# A nanobody against the PC4 domain of a Bryopsida protein

The surface covered by the binder is a set of strands and adjoining loops bearing aromatic and charged side chains. It belongs to a transcriptional coactivator p15 (PC4) C-terminal domain-containing protein from Bryopsida. Every structure and binding effect described here is computed, not measured.

Target: MPKRKGNATNHSDEDEEGTNHNQKTISGDGDSVVAVELSRNRKVVVKKFKGKVFVDIREFFNKEGNELPGKKGISLPLDQWKMFQSHFTGIQELIQSLN

Starting nanobody: QVQLQESGGGLVAAGGSLRLSCAASGNTDSIGYMGWYRQAPGKERELVASISDDGSTNYADSVKGRFTISRDNAKNTVYLAMASLKPEDTAVYYCAAMAYGFSPFFADDEDAYDYWGQGTQVTVSS

This is the structural model for those sequences.
């Protein structure tokens, strides 16, 4: 969301099925797709801007009917996302060992 | 929507100082980075300085050591303290703001800033 913009300048991320719709949201400067709704106010958003893909995991809040990104979150460039992905099995094993 | 209002521009002699202010209103809780760009006559607009809500800053090389960006989150206001001004600092200075979700990766990318002020003229006389 670049020169764009908070949500105000993107096309909507409409999802008739509720989540995980790969519909491209186009602004003047980028694309944004909600990939996962982790909770009512926490989402995983996949974004592309100037040819770079990154993953934003973030809290959102509602203000006057607008859903806006909040400051709690992290934006992972693609190389960091791939690093996380390559360790997913190990993370899952740690989760099992501590449960 | 976020609206940005600059103030503090004007005419100043070389070697002098000015302090620009930019007040943000509207949906300011979604704003991660704020910054200042400038455009001299006949030139493209360029980054001067940017600051995140946690205080991380970037500066153009041409202003390092002379300009200081600061931010008062309670007032939703960003400031540019300009010292040791030179005639080449003459430009229209624009306040800009970027929503969360982009900030560290694009803090110096003009196209990532969604909201812009109208600009304030700074003229440094020789």
């Amino acid at each position: 969301m670049p020169k764009r913009k908070g949500n105000a300048t993107n096309h909507s991320d409409e999802d008739e099925e509720g989540t995980n719709h790969n519909q491209k949201t186009i602004s003047g400067d980028g694309d944004s797709v909600v990939a996962v709704e982790l909770s009512r106010n926490r989402k995983v958003v996949v974004k592309k801007f100037k040819g770079k893909v990154f993953v934003d995991i973030r809290e959102f809040f509602n203000k006057e009917g607008n859903e806006l990104p909040g400051k709690k979150g992290i934006s992972l460039p693609l190389d960091q996302w791939k690093m996380f992905q390559s360790h997913f099995t190990g993370i899952q094993e740690l989760i099992q060992s501590l449960n | 929507q976020v609206q940005l209002q600059e103030s503090g521009g004007g005419l100043v002699a070389a070697g002098g100082s000015l302090r620009l202010s930019c007040a943000a209103s509207g949906n300011t809780d979604s704003i991660g980075y704020m910054g200042w760009y400038r455009q001299a006559p006949g030139k493209e607009r360029e980054l001067v300085a940017s600051i995140s809500d946690d205080g991380s800053t970037n500066y153009a090389d041409s202003v390092k050591g002379r300009f200081t960006i600061s931010r008062d989150n309670a007032k939703n206001t960003v400031y540019l303290a300009m010292a040791s001004l030179k005639p080449e600092d003459t430009a229209v200075y624009y306040c800009a703001a970027m929503a969360y979700g982009f900030s560290p990766f694009f803090a110096d990318d003009e196209d990532a800033y969604d909201y812009w002020g109208q600009g304030t003229q700074v003229t440094v006389s020789s």

Numbering runs sequentially along each chain, not by an antibody scheme. All mutations are in the binder, and each round is compared with the parent, the best design so far.

## CDR1 and CDR3 on the strand surface

Round 1 combines D29Y in CDR1 with Y100F in CDR3. Per the model, the pair probably lowers affinity. In the parent, binder D29 rests on target F61, and Y100 lies against target R58, P69, G70 and K71. The variant has no reliable pose, and either the added ring or the missing hydroxyl could be responsible.

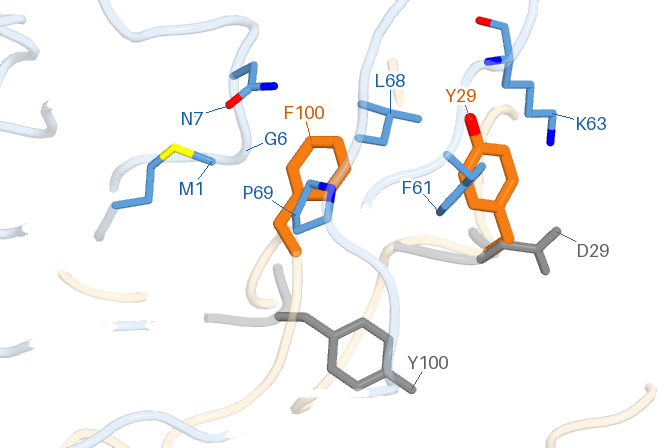
D29Y and Y100F overlaid on the parent's pose near target F61, L68 and P69, with old side chains gray, new ones orange and target residues blue. Only one of the repeated predictions is pictured each time, with dashes for its possible hydrogen bonds; the text goes by what most predictions agree on, which may be fewer bonds.

Round 2 tests A112W in CDR3. All told, this variant is predicted to bind more weakly. The alanine sits against target F49, where an indole may not fit, and the model no longer places the binder with confidence.

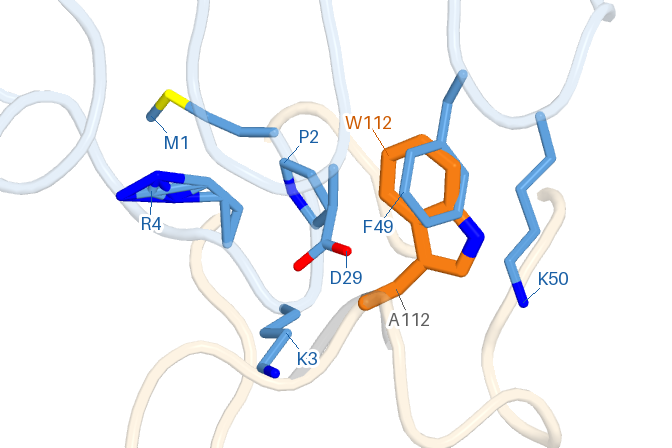
A112W overlaid on the parent's pose near target F49 and K50.

Round 3 makes S30T in CDR1. What it does, in the prediction, is boost binding. Serine contacts target F61, whereas threonine also reaches L68 and hydrogen-bonds to the P69 backbone. Its extra methyl plausibly suits this hydrophobic patch while the hydroxyl remains available. Binder D114 loses contact with target K5, but S30T is carried forward.

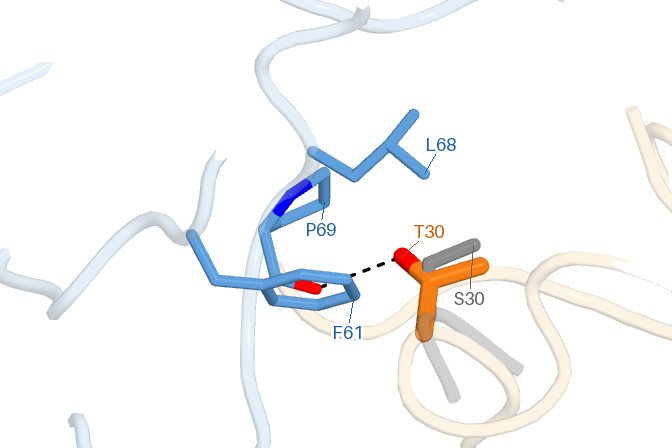
S30T with target F61, L68 and P69.

Round 4 introduces F105E in CDR3, which is likely an improvement in modelled binding. The phenylalanine lies against target P77; the glutamate forms a salt bridge with target K52. Charge pairing appears to be worth more here than a ring, even though binder D109 loses contact with target F49. F105E joins the parent.

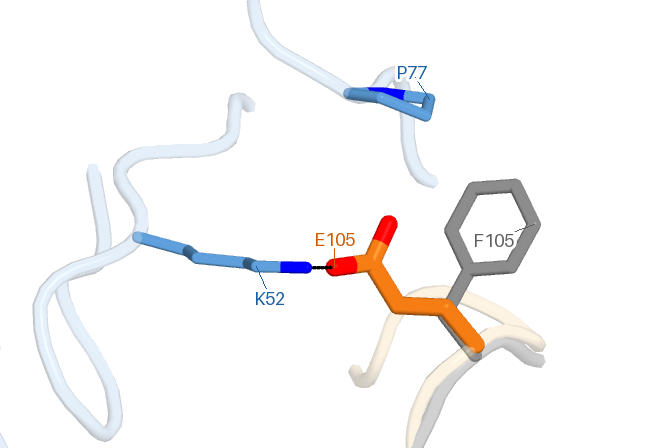
F105E with target K52 and P77.

Round 5 tests G101V in CDR3. Per the model, it probably lowers affinity sharply. The glycine backbone hydrogen-bonds to target K47, and with valine no dependable pose emerges. A branched side chain may crowd the site or disfavor the backbone shape needed.

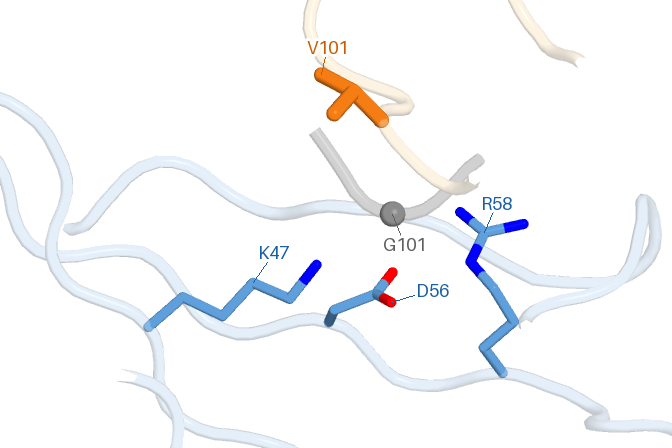
G101V overlaid on the parent's pose near target K47, D56 and R58.

## The flanks of the CDR1 and CDR3 contacts

Round 6 combines N27E in CDR1 with S103N and D111L in CDR3. All told, the variant is predicted to bind far more weakly. In the parent, N27 hydrogen-bonds to target K63 and touches L68, the S103 backbone bonds to target S75, and D111 pairs with target K50. Leucine cannot keep that salt bridge, but with no convincing pose the loss cannot be assigned to one mutation.

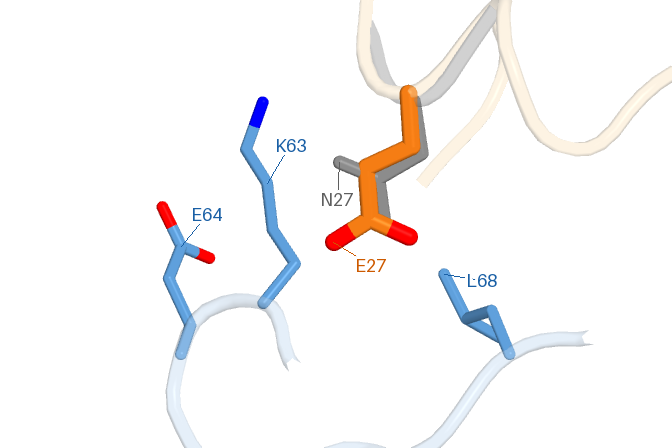
N27E overlaid on the parent's pose near target K63, E64 and L68.

Round 7 pairs N27W with D114R in CDR3. Their predicted effect is to boost binding. Tryptophan spreads across target K63, E64, N66 and L68, and the hydrogen bond moves from K63 to E64. D114 has no stable contact, and arginine only grazes target S27, G28 and D29. Binder F102 meanwhile trades target F54 for D29. The broad indole contact is a plausible source of the gain, but neither mutation is tested alone. Both are kept.

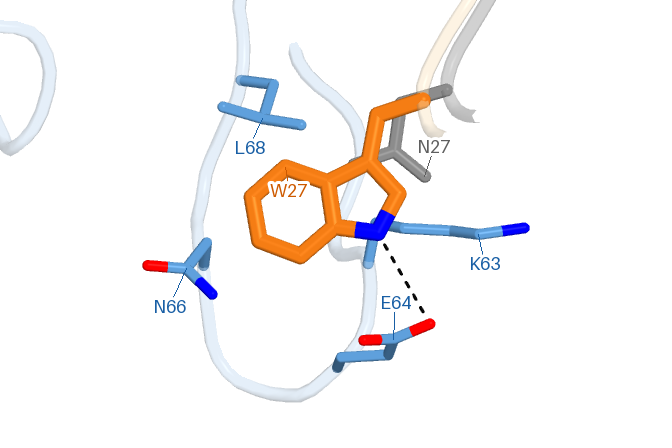
N27W with target K63, E64, N66 and L68.

## The central CDR3 segment

Round 8 combines A99L, F102Y and the reversion R114D. The set is likely a major setback for predicted binding. In the parent, A99 skims target P69, F102 lies against target D29 and F49, and R114 makes only glancing contact. The variant's placement is uncertain, so crowding by leucine, the added hydroxyl and the charge reversal all remain possible causes.

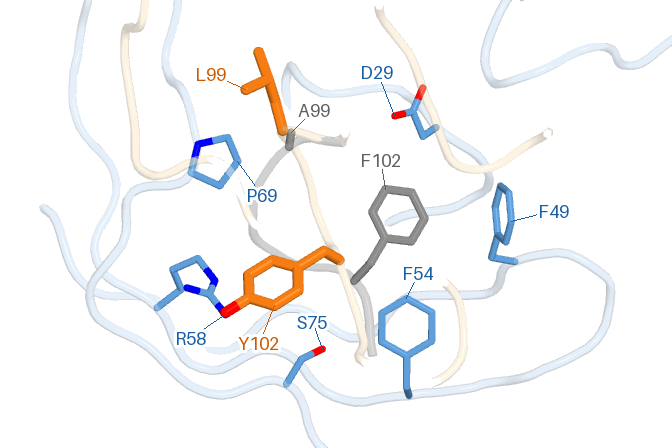
A99L and F102Y overlaid on the parent's pose near target D29, F49, F54 and P69.

Round 9 tries G101N. Per the model, it probably lowers affinity greatly. Glycine's backbone bonds to target K47 and S75 give way to a contact with P69. Binder Y100 gains a backbone bond to target R58 but leaves P69, while W27 loses its bond to target E64 and T30 its contact with target L68. Together with valine, this suggests that position 101 has little room for a side chain.

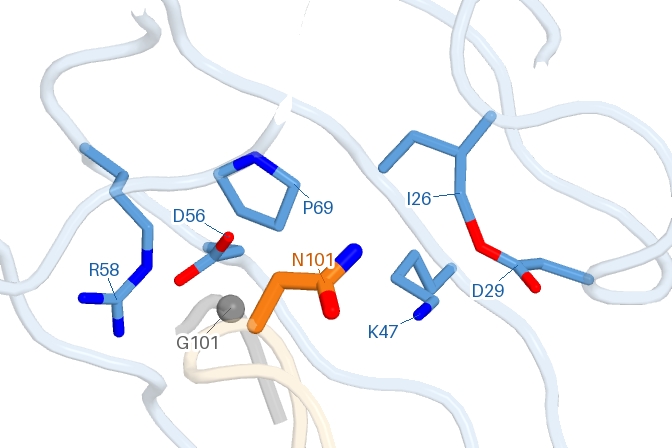
G101N with target K47, D56, R58 and P69.

Round 10 makes P104E. All told, the variant is expected to bind no differently. Proline only brushes target S75 and glutamate finds no lasting partner, consistent with a position that contributes little directly. The parent is unchanged.

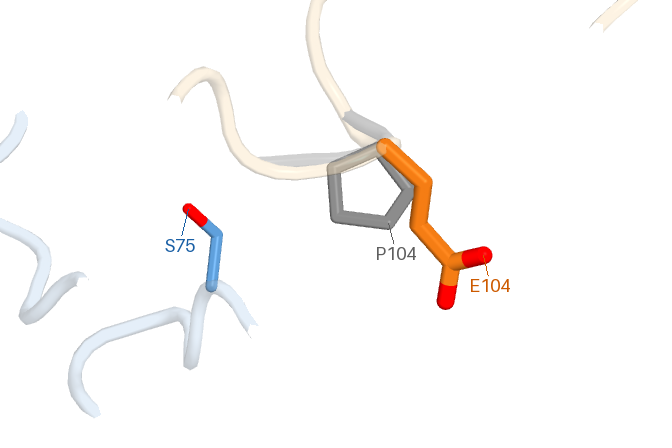
P104E with target S75.

## CDR2 and the aromatic side chains

Round 11 tests D53S in CDR2. What it does, basically, is leave predicted binding as it was. Both side chains only graze target K71, so the negative charge seems dispensable. The mutation is not adopted in this round.

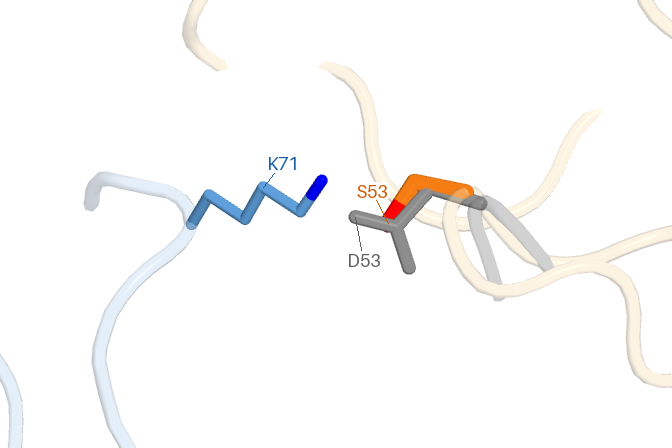
D53S with target K71.

Round 12 combines Y100R, F106R and D109E in CDR3. This is likely a large setback in modelled affinity, and no trustworthy pose results. In the parent, Y100 lies beside target R58 and K71, F106 rests on target F49, K52 and F54, and D109 pairs with target K50. Arginines near these basic residues may be repelled, although the three effects are not separated.

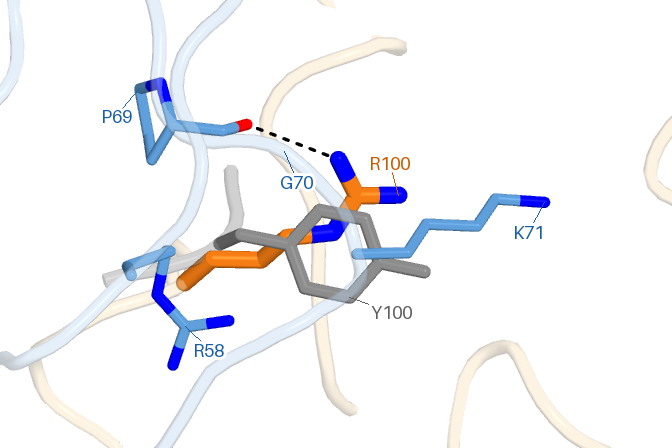
Y100R with target R58, P69, G70 and K71.

Round 13 combines D29N, Y100F and F106Y. Per the model, these probably lower affinity substantially. Binder N29 still touches target F61, but F100 loses target P69 and Y106 loses target K52. The W27 bond to target E64, the T30 contact with target L68 and the F102 contact with target D29 also disappear. New contacts from binder D53 to target K71 and R114 to target G28 evidently do not compensate. Y100F recurs from round 1, but is never isolated.

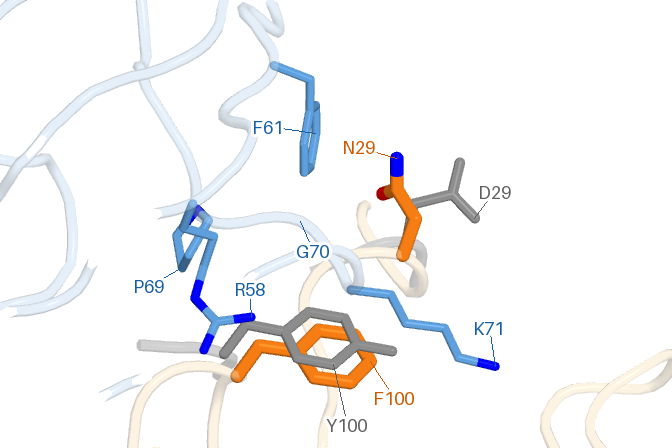
Y100F and D29N with target R58, F61, P69, G70 and K71.

## The rim of the interface

Round 14 tests Y115N at the end of CDR3. All told, the variant is predicted to bind about as well as the parent. Neither residue engages the target steadily, which probably explains the indifference, and the tyrosine stays.

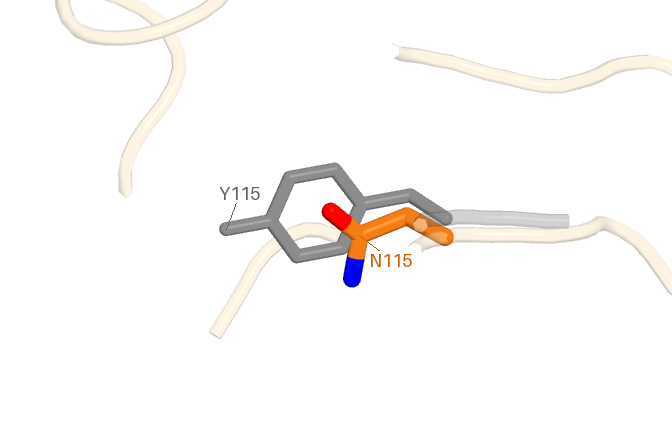
Y115N, with no target residue close enough to be drawn.

Round 15 combines D53S, P104E and D109T. What they do, by prediction, is boost binding. S53 still grazes target K71, and E104 has no steady partner. Threonine gives up the salt bridge with target K50 and only brushes F49 and K50. The pose shifts: binder S103 leaves target F54 to settle against S75 and P77, and F102 leaves target D29. The other two mutations are neutral alone, so D109T may be what permits this reseating, though the combination could matter. All three are carried forward.

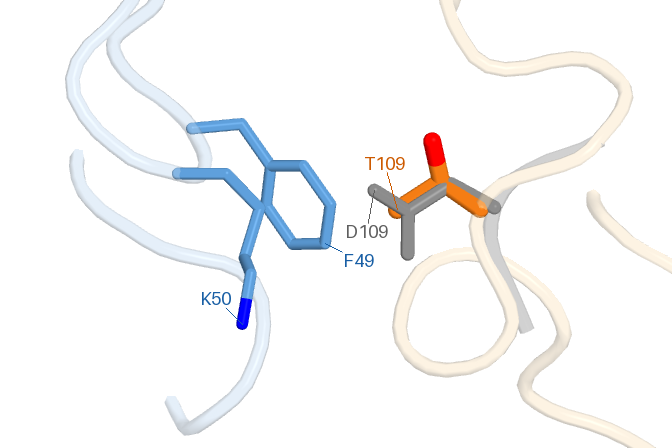
D109T with target F49 and K50.

Round 16 makes S53L, which is likely a setback for predicted affinity. Leucine lies more fully against target K71 than serine does, so the contacts do not explain the loss. Serine is retained.

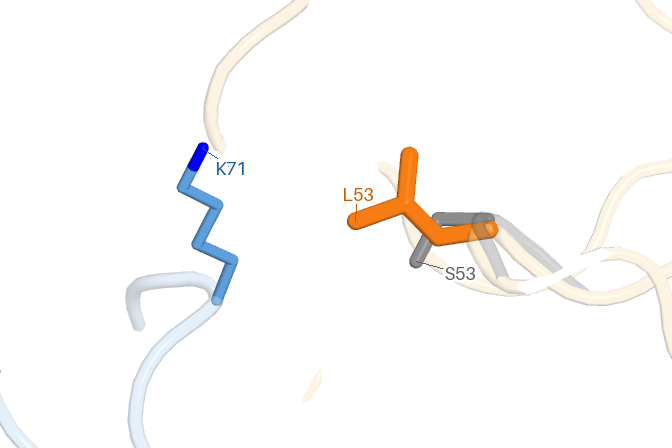
S53L with target K71, the old binder overlaid on the new pose.

Round 17 tests T109H. Per the model, it probably lowers affinity markedly. Threonine's light contact with target F49 and K50 shrinks to K50 alone. Binder T30 also loses target L68, and S103 no longer nestles against target S75 and P77, suggesting that the ring disturbs how the whole binder sits.

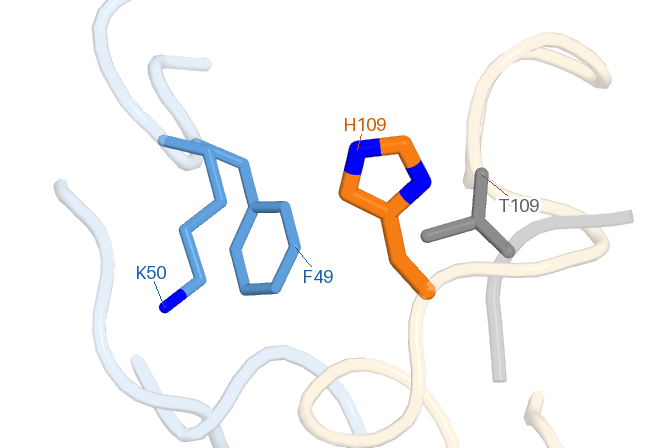
T109H with target F49 and K50.

Round 18 tests T109F. All told, this variant is predicted to bind more weakly. Phenylalanine presses on target K50 more than threonine does, but the pose shifts and T30 again loses target L68. As with histidine, bulk here seems to cost contact elsewhere, and threonine stays.

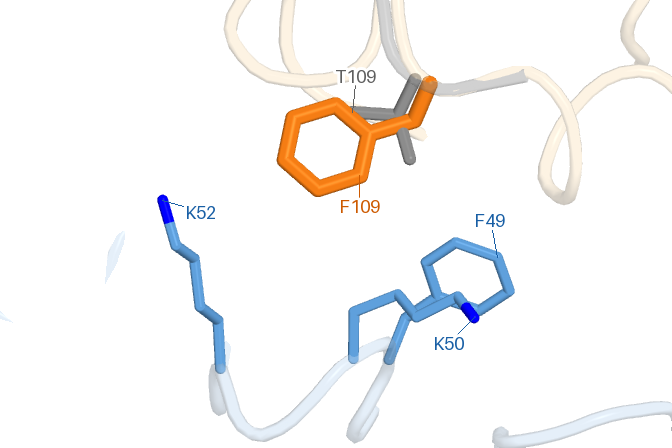
T109F with target F49, K50 and K52.

## The complex as a whole

The best design comes from round 15 and carries N27W, S30T, D53S, P104E, F105E, D109T and D114R. It has a confidently modelled interface and is predicted to bind far better than the starting nanobody.

Final nanobody: QVQLQESGGGLVAAGGSLRLSCAASGWTDTIGYMGWYRQAPGKERELVASISSDGSTNYADSVKGRFTISRDNAKNTVYLAMASLKPEDTAVYYCAAMAYGFSEEFADTEDAYRYWGQGTQVTVSS

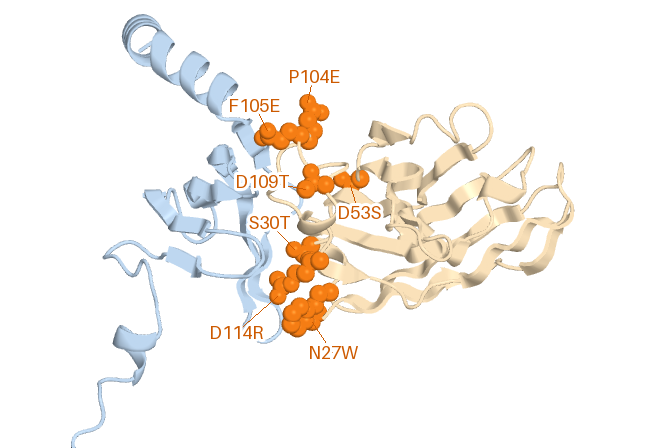
The final complex, with the target pale blue, the binder pale orange and side chains that differ from the start shown as orange spheres.

The predictions favor a CDR1 that covers the target's F61 to P69 stretch, with threonine at binder position 30 and, less certainly, tryptophan at 27. In CDR3, they favor retaining Y100 against target R58 and P69 to K71, and F102 and F106 against target F49 and F54, although these aromatics are only mutated in combinations. Glycine at 101 and S103 supply backbone bonds to the target's strands. Acidic residues at binder 105 and 111 pair with target K52 and K50, whereas 109 does well with a small neutral threonine. Positions 104 and 115 appear tolerant. The predictions disfavor side chains at 101, bulk at 53, 109 and 112, and possibly arginines facing the target's basic residues.